Target, an ArsR/SmtB family transcription factor from Loigolactobacillus zhaoyuanensis: MTVTQEKLLHALNNRVRLAILEALKSGKKNVTELTDLIDAKQSNISQHLACLRGCGLIQQTRQGKYYYYEIVNTDIIHFLDEMTVVINSLNWTNEQTKVTCQSHMP

Starting minibinder, 77 residues: SSSSESSSEETEIRMAKLAEELLEILLEERRRRNEREEGEGEEDDEDEEWLDILIRIIKKLYFRLARRLRARRAAAQ

A model of the two together, with the target as the first chain:
Amino acid sequence: MTVTQEKLLHALNNRVRLAILEALKSGKKNVTELTDLIDAKQSNISQHLACLRGCGLIQQTRQGKYYYYEIVNTDIIHFLDEMTVVINSLNWTNEQTKVTCQSHMP
Amino acid sequence: SSSSESSSEETEIRMAKLAEELLEILLEERRRRNEREEGEGEEDDEDEEWLDILIRIIKKLYFRLARRLRARRAAAQ
């Protein structure tokens, strides 16, 4: 049940892998569901899923004819929840602070 | 869904320790990159930018969790 810090950092050091982990917080999903949520090519998502499996952060289970993926450790889910709270509380200060453009004139 | 109400403090301690460990590793990696800036040049802009973003996120998370634990301990005496 132990996730190494190095493997967790490797997973977090990519936006697509982080997005996959975020999507999996709510439960297991197959590749099609992830592709709908993440807006990336299925082949790209499959490659990152393989990476996340190799890091030991997610596991693959077969249900019927589909493969589902889920986070293996509830502590990882909790950590991602805390990260999401931080991320949502930030205005993405440096990169995307665009909530309302000044193009709206009274 | 609801399983471990009495262990939420223990979970929070583990999260703070994890965030601290991750932050230490990330800061060391950034320090190493700053010392070897003349390496491959700027071919990994996206990775370097994400490193700084991730450090910012993990740092804020660590301080948030540490503050919560400190407040919790102060209330309990």

The target site is mostly helical. Its hydrophobic residues include Leu8, Leu9, Phe79, Met83, Val86, Ile87 and Trp92, and its polar ones include Gln5, Asn13, Arg15, Asp75 and Glu82. The binder meets it with two helices.

All structures and binding outcomes here are computed, and none has been checked by experiment. Mutations are made in the binder, and each mutant is compared with the reference, the best design so far.

## Mutant 1

Would Glu21→Asn/Leu61→Val/Leu65→Arg be expected to mature affinity?

Prediction: No, it erodes affinity, and the starting design remains the reference. There, Glu21 hydrogen-bonds to target Gln5, Leu61 sits against target Phe79, Glu82, Met83 and Val86, and Leu65 also meets Glu82. The mutant cannot be placed reliably, so no single mutation can be blamed.

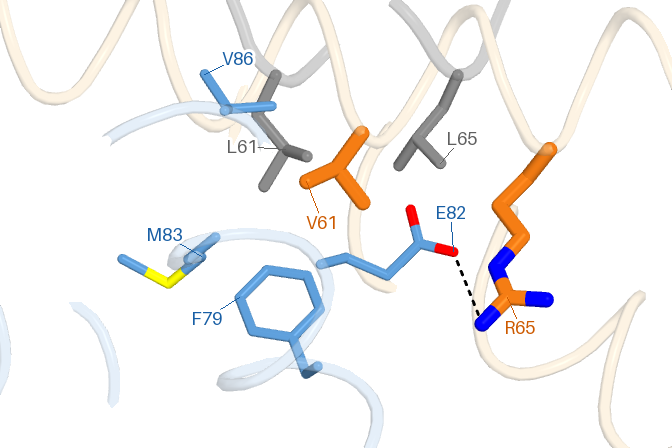
Leu61→Val/Leu65→Arg near target Phe79, Glu82, Met83 and Val86, with old side chains gray, new ones orange and target residues blue. Throughout, dashed lines are the polar contacts of just the one model drawn; the text follows the consensus of the predictions, so the two can differ.

## Mutant 2

Should Arg14→Tyr/Trp50→Asp/Leu61→Val be avoided?

Prediction: Not necessarily; it is about neutral, and the reference stands. Tyr14 replaces a salt bridge to target Asp75 with simple packing. Trp50 covers target Asn13, Asn14, Arg15 and Leu18, whereas Asp50 only grazes Asn13. Val61 keeps leucine's partners. Gains elsewhere, such as binder Ile57 reaching target Met83, may offset the losses.

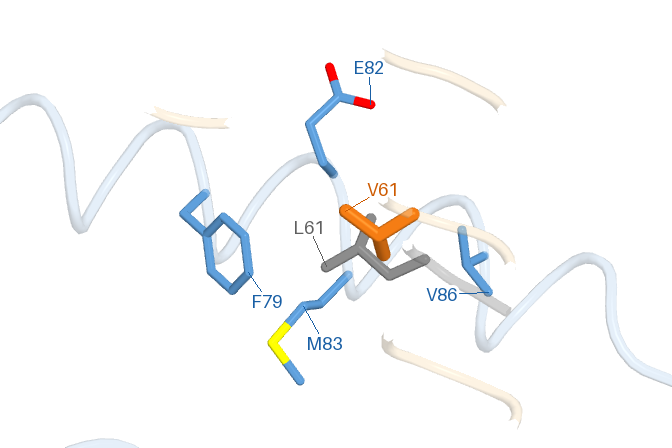
Leu61→Val with target Phe79, Glu82, Met83 and Val86.

## Mutant 3

Is the Ile57→Leu mutant predicted to hold the target as well as the reference does?

Prediction: No, it holds on less well and is dropped. On helix 2, Ile57 contacts target Ile87 and Trp92. Leucine keeps Ile87 but exchanges Trp92 for Met83 and Val86, while binder Trp50 loses target Arg15. Since the two isomers are similarly hydrophobic, shape probably matters here.

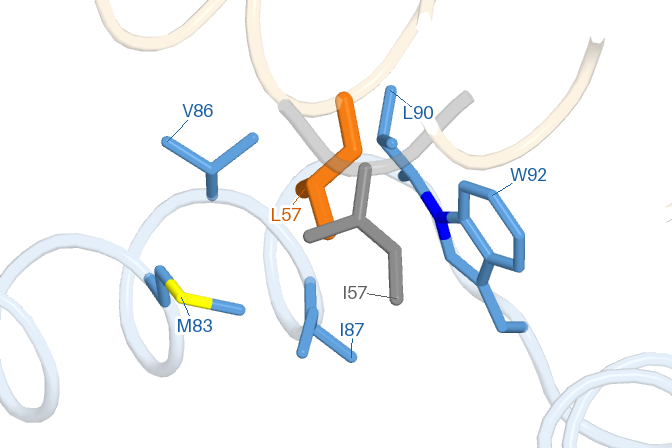
Ile57→Leu among target Met83, Val86, Ile87 and Trp92.

## Mutant 4

What is the net effect of Glu21→Leu on modelled binding?

Prediction: A net loss, so Glu21 stays. Leucine at this helix 1 position still touches target Gln5, but its side chain cannot accept a hydrogen bond as glutamate does. Losing that bond is the likely cost.

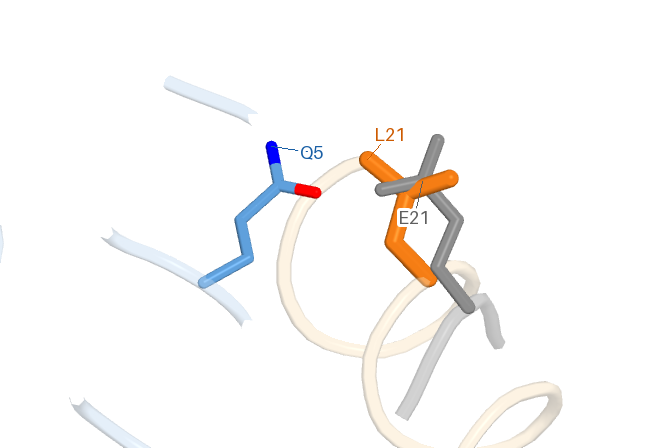
Glu21→Leu beside target Gln5.

## Mutant 5

Would Leu22→Ile count as affinity-maturing in the model?

Prediction: No, affinity falls, and Leu22 is retained. From helix 1, it nestles among target Gln5, Leu8, Leu9 and Phe79. The mutant has no dependable placement; perhaps isoleucine, which branches closer to the backbone, fits this spot poorly.

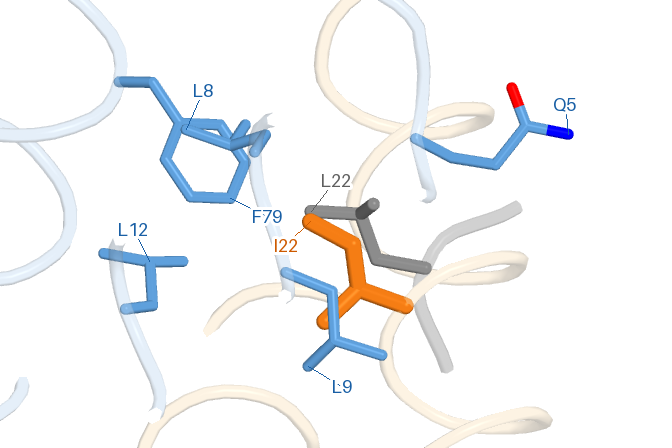
Leu22→Ile among target Gln5, Leu8, Leu9 and Phe79.

## Mutant 6

Should Leu26→Ile be avoided?

Prediction: No, it boosts binding, and this mutant becomes the reference. Both side chains rest on target Leu9, but the neighbouring binder Ile25 now also reaches target Gln5 and Glu6. The change may let this part of helix 1 settle more snugly.

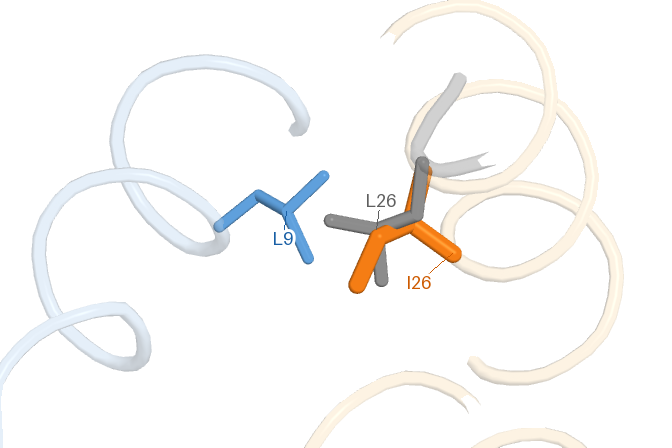
Leu26→Ile beside target Leu9.

## Mutant 7

Is Leu18→Gln/Leu22→Asp/Leu51→Phe expected to preserve the binder's hold?

Prediction: No, it holds on far less well and is discarded. In the reference, binder Leu18 and Leu22 both contact target Leu8 and Phe79, while Leu51 just brushes target Asn13. No convincing complex emerges for the mutant. Burying polar groups against that hydrophobic surface is a plausible cause, though the bulk of Phe51 could contribute.

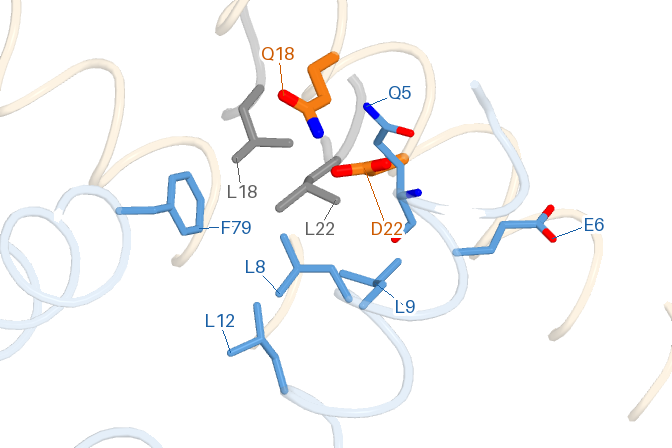
Leu18→Gln/Leu22→Asp, overlaid on the reference pose, near target Leu8, Leu9, Leu12 and Phe79.

## Mutant 8

What does Thr11→Arg do to computed binding overall?

Prediction: Essentially nothing, and the reference is unchanged. Both residues lie against target His78 despite differing in size and charge, which suggests a tolerant position on helix 1.

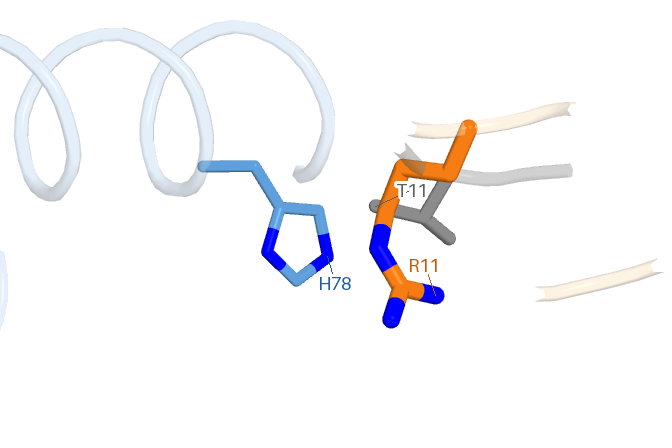
Thr11→Arg beside target His78.

## Mutant 9

Would Glu49→Asp/Lys60→Glu raise predicted affinity?

Prediction: No, affinity stays about flat, and neither mutation is kept. Position 49 has no lasting target contact in either form. Glu60 lies against target Val86 and Leu90 as lysine does, so its carbon chain may matter more than its charge. Elsewhere, binder Arg64 gains a hydrogen bond to target Ser89, and binder Leu61 loses target Met83.

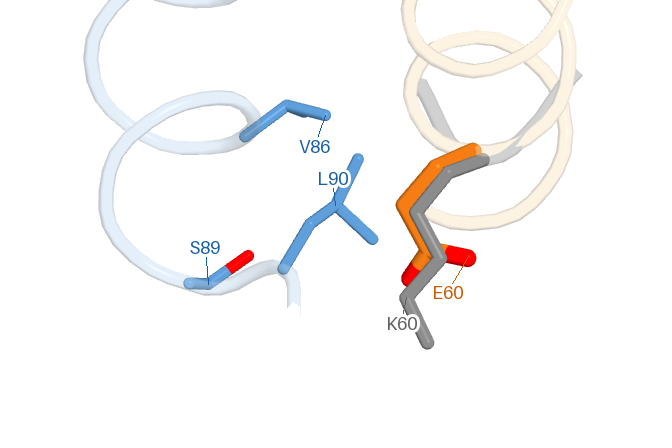
Lys60→Glu with target Val86, Ser89 and Leu90.

## Mutant 10

Is Leu22→His/Ile25→Ala/Leu61→Tyr a combination to avoid?

Prediction: Yes, binding drops sharply, so the reference stands. Polar histidine replaces a leucine facing target Leu8 and Phe79, alanine shortens a side chain spanning target Gln5, Glu6 and Leu9, and tyrosine adds bulk beside target Met83 and Val86. Any of these could disrupt packing, but the mutant's position on the target is too uncertain to tell.

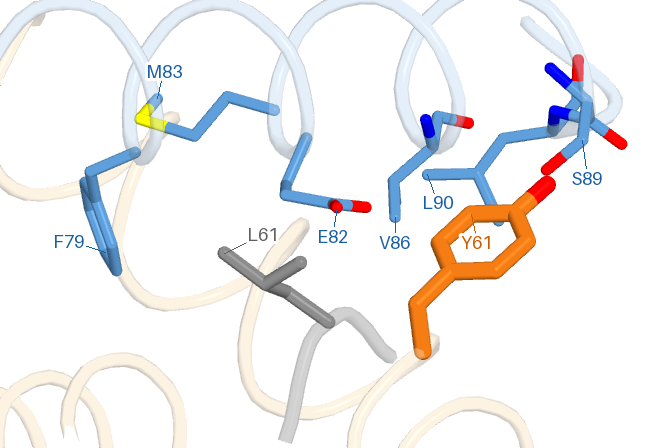
Leu61→Tyr, overlaid on the reference pose, near target Phe79, Glu82, Met83 and Val86.

## Mutant 11

Does the modelled Leu22→Arg mutant grip the target as well as before?

Prediction: No, its grip is much weaker, and Leu22 stays. Leucine contacts target Gln5, Leu8 and Phe79; with arginine, no trustworthy bound arrangement is found. This largely hydrophobic spot probably cannot accommodate a long, charged side chain.

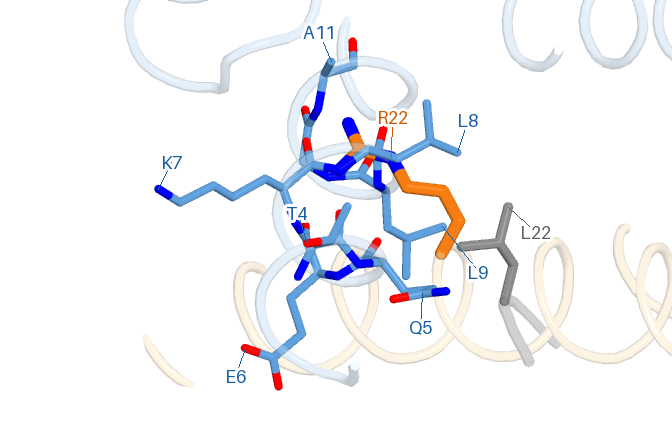
Leu22→Arg, overlaid on the reference pose, beside target Thr4 through Ala11.

## Mutant 12

What is the expected net effect of Ile26→Thr/Ile57→Phe?

Prediction: A large loss in binding, so both isoleucines remain. Threonine brings a hydroxyl to the position facing target Leu9, and phenylalanine puts a rigid ring where isoleucine meets target Met83, Ile87 and Trp92. Polarity, crowding or both may explain why the mutant finds no clear seat.

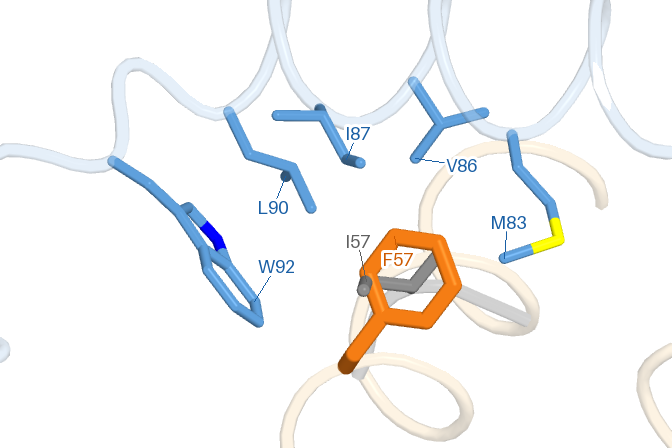
Ile57→Phe among target Met83, Val86, Ile87 and Trp92.

## Mutant 13

Would Glu29→Lys/Trp50→Phe/Leu61→Val be expected to mature affinity?

Prediction: Yes, it matures affinity, and all three mutations enter the reference. Phe50 keeps target Asn13, Asn14 and Arg15, but gives up target Leu18 and tryptophan's hydrogen bond to the target Leu12 backbone. Val61 keeps the same partners, and neither residue at 29 engages the target steadily. Binder Ala19 gains target Phe79, while binder Ile53 loses target Trp92. These contacts do not clearly explain the gain.

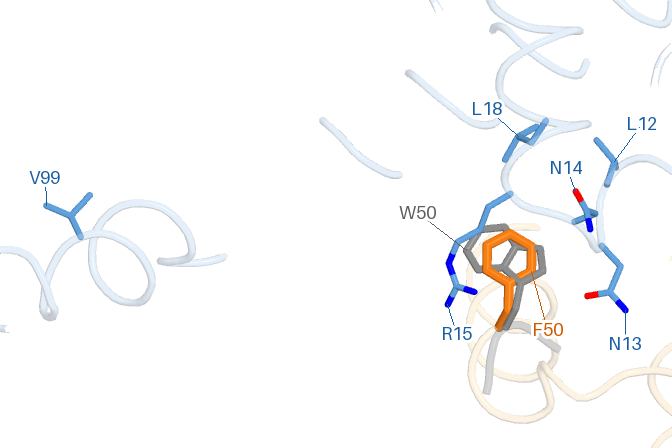
Trp50→Phe near target Leu12, Asn13, Asn14, Arg15 and Leu18.

## Mutant 14

Should Phe50→Lys/Arg56→Met/Arg64→Leu be avoided?

Prediction: Yes, binding drops, and the mutant is set aside. Lys50 only skims target Asn13, where the ring covers Asn13 through Arg15. Met56 gains a faint contact with target Leu90, and position 64 remains marginal near target Val85 and Val86. Replacing the ring with a positive charge near target Arg15 is a plausible cause, though it is not tested alone.

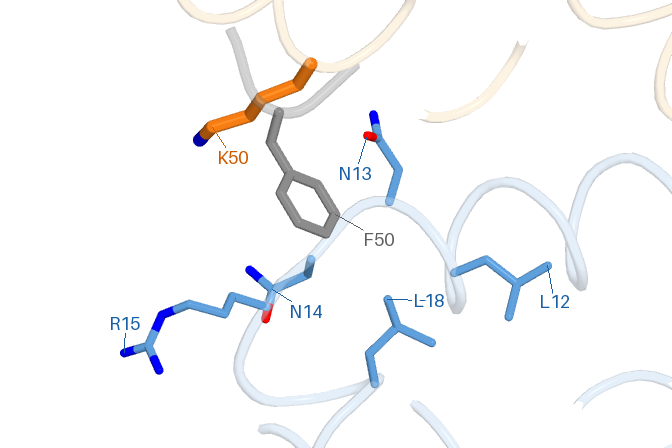
Phe50→Lys near target Asn13, Asn14 and Arg15.

## Mutant 15

Is the Ile57→Arg/Val61→Asn mutant predicted to hold on as well as the reference?

Prediction: No, it holds on far less well and is not kept. Ile57 contacts target Met83 and Ile87, and Val61 contacts target Phe79, Glu82, Met83 and Val86. The mutant's binding mode is unresolved. Charged and polar groups would probably shed water here with little in return.

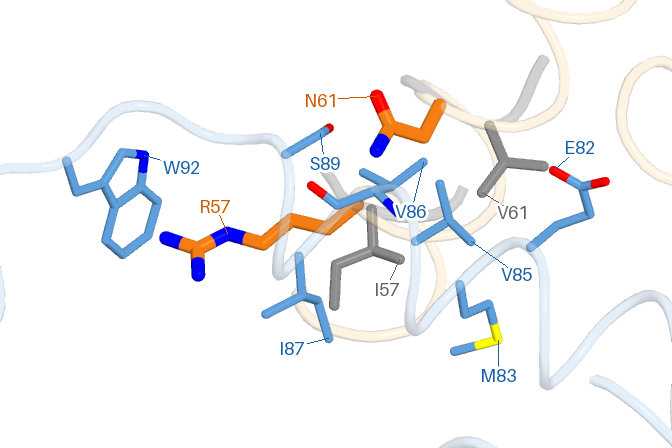
Ile57→Arg/Val61→Asn, overlaid on the reference pose, near target Glu82, Met83, Val86 and Ile87.

## Mutant 16

What is the net effect of Met15→Leu/Ile26→Ala on computed binding?

Prediction: A net gain, making this the new reference. Leu15 keeps methionine's contacts with target Asp75, His78 and Phe79, and Ala26 still touches target Leu9. Binder Leu51 and Arg64 now rest against target Asn13 and Val85, respectively. Leucine's lower flexibility or alanine's preference for helices could help, but their contributions cannot be separated.

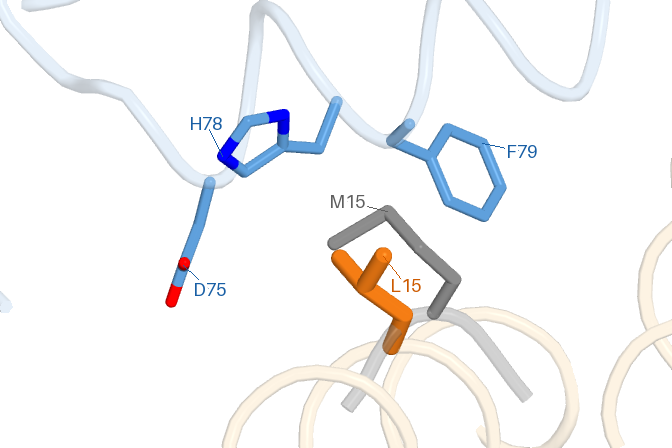
Met15→Leu with target Asp75, His78 and Phe79.

## The resulting design

The best design overall is mutant 16: SSSSESSSEETEIRLAKLAEELLEIALEKRRRRNEREEGEGEEDDEDEEFLDILIRIIKKVYFRLARRLRARRAAAQ

Relative to the start, it carries Met15→Leu/Leu26→Ala/Glu29→Lys/Trp50→Phe/Leu61→Val. It is predicted to bind far better, with a confidently modelled interface. In the binder's loop, Glu46 hydrogen-bonds to target His10 and Asn13, and Asp47 forms a salt bridge with target Arg15.

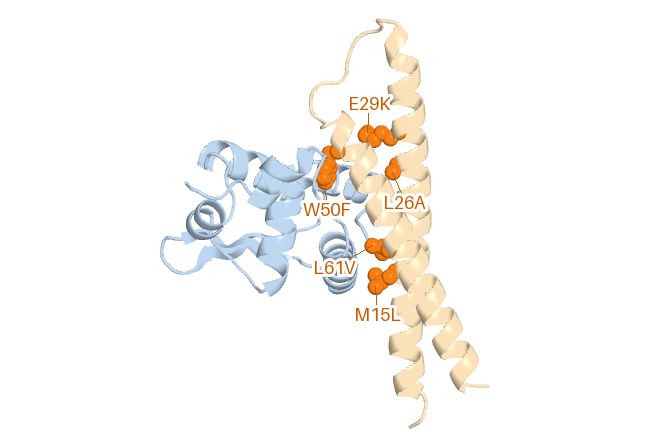
The final complex, with the target pale blue, the binder pale orange and side chains that differ from the start as orange spheres.

The predictions favor an aliphatic binder face, with Leu15, Leu18, Leu22 and Ile25 over the target's Leu8, Leu9 and Phe79, and Ile57 and Val61 over its Met83, Val86 and Ile87. Shape appears to matter at Leu22 and Ile57, where even isomers fare worse. Binder position 26 accepts isoleucine or alanine, 61 accepts leucine or valine, and 11 and 60 seem tolerant.

Around this core, they favor Glu21 for its hydrogen bond to target Gln5. The best design also has Phe50 against target Asn13 through Arg15, although a ring there is dispensable in one combination. What they disfavor most are mutants with charged or polar residues in the core, especially at binder position 22, and combinations that put a large aromatic side chain at 57 or 61.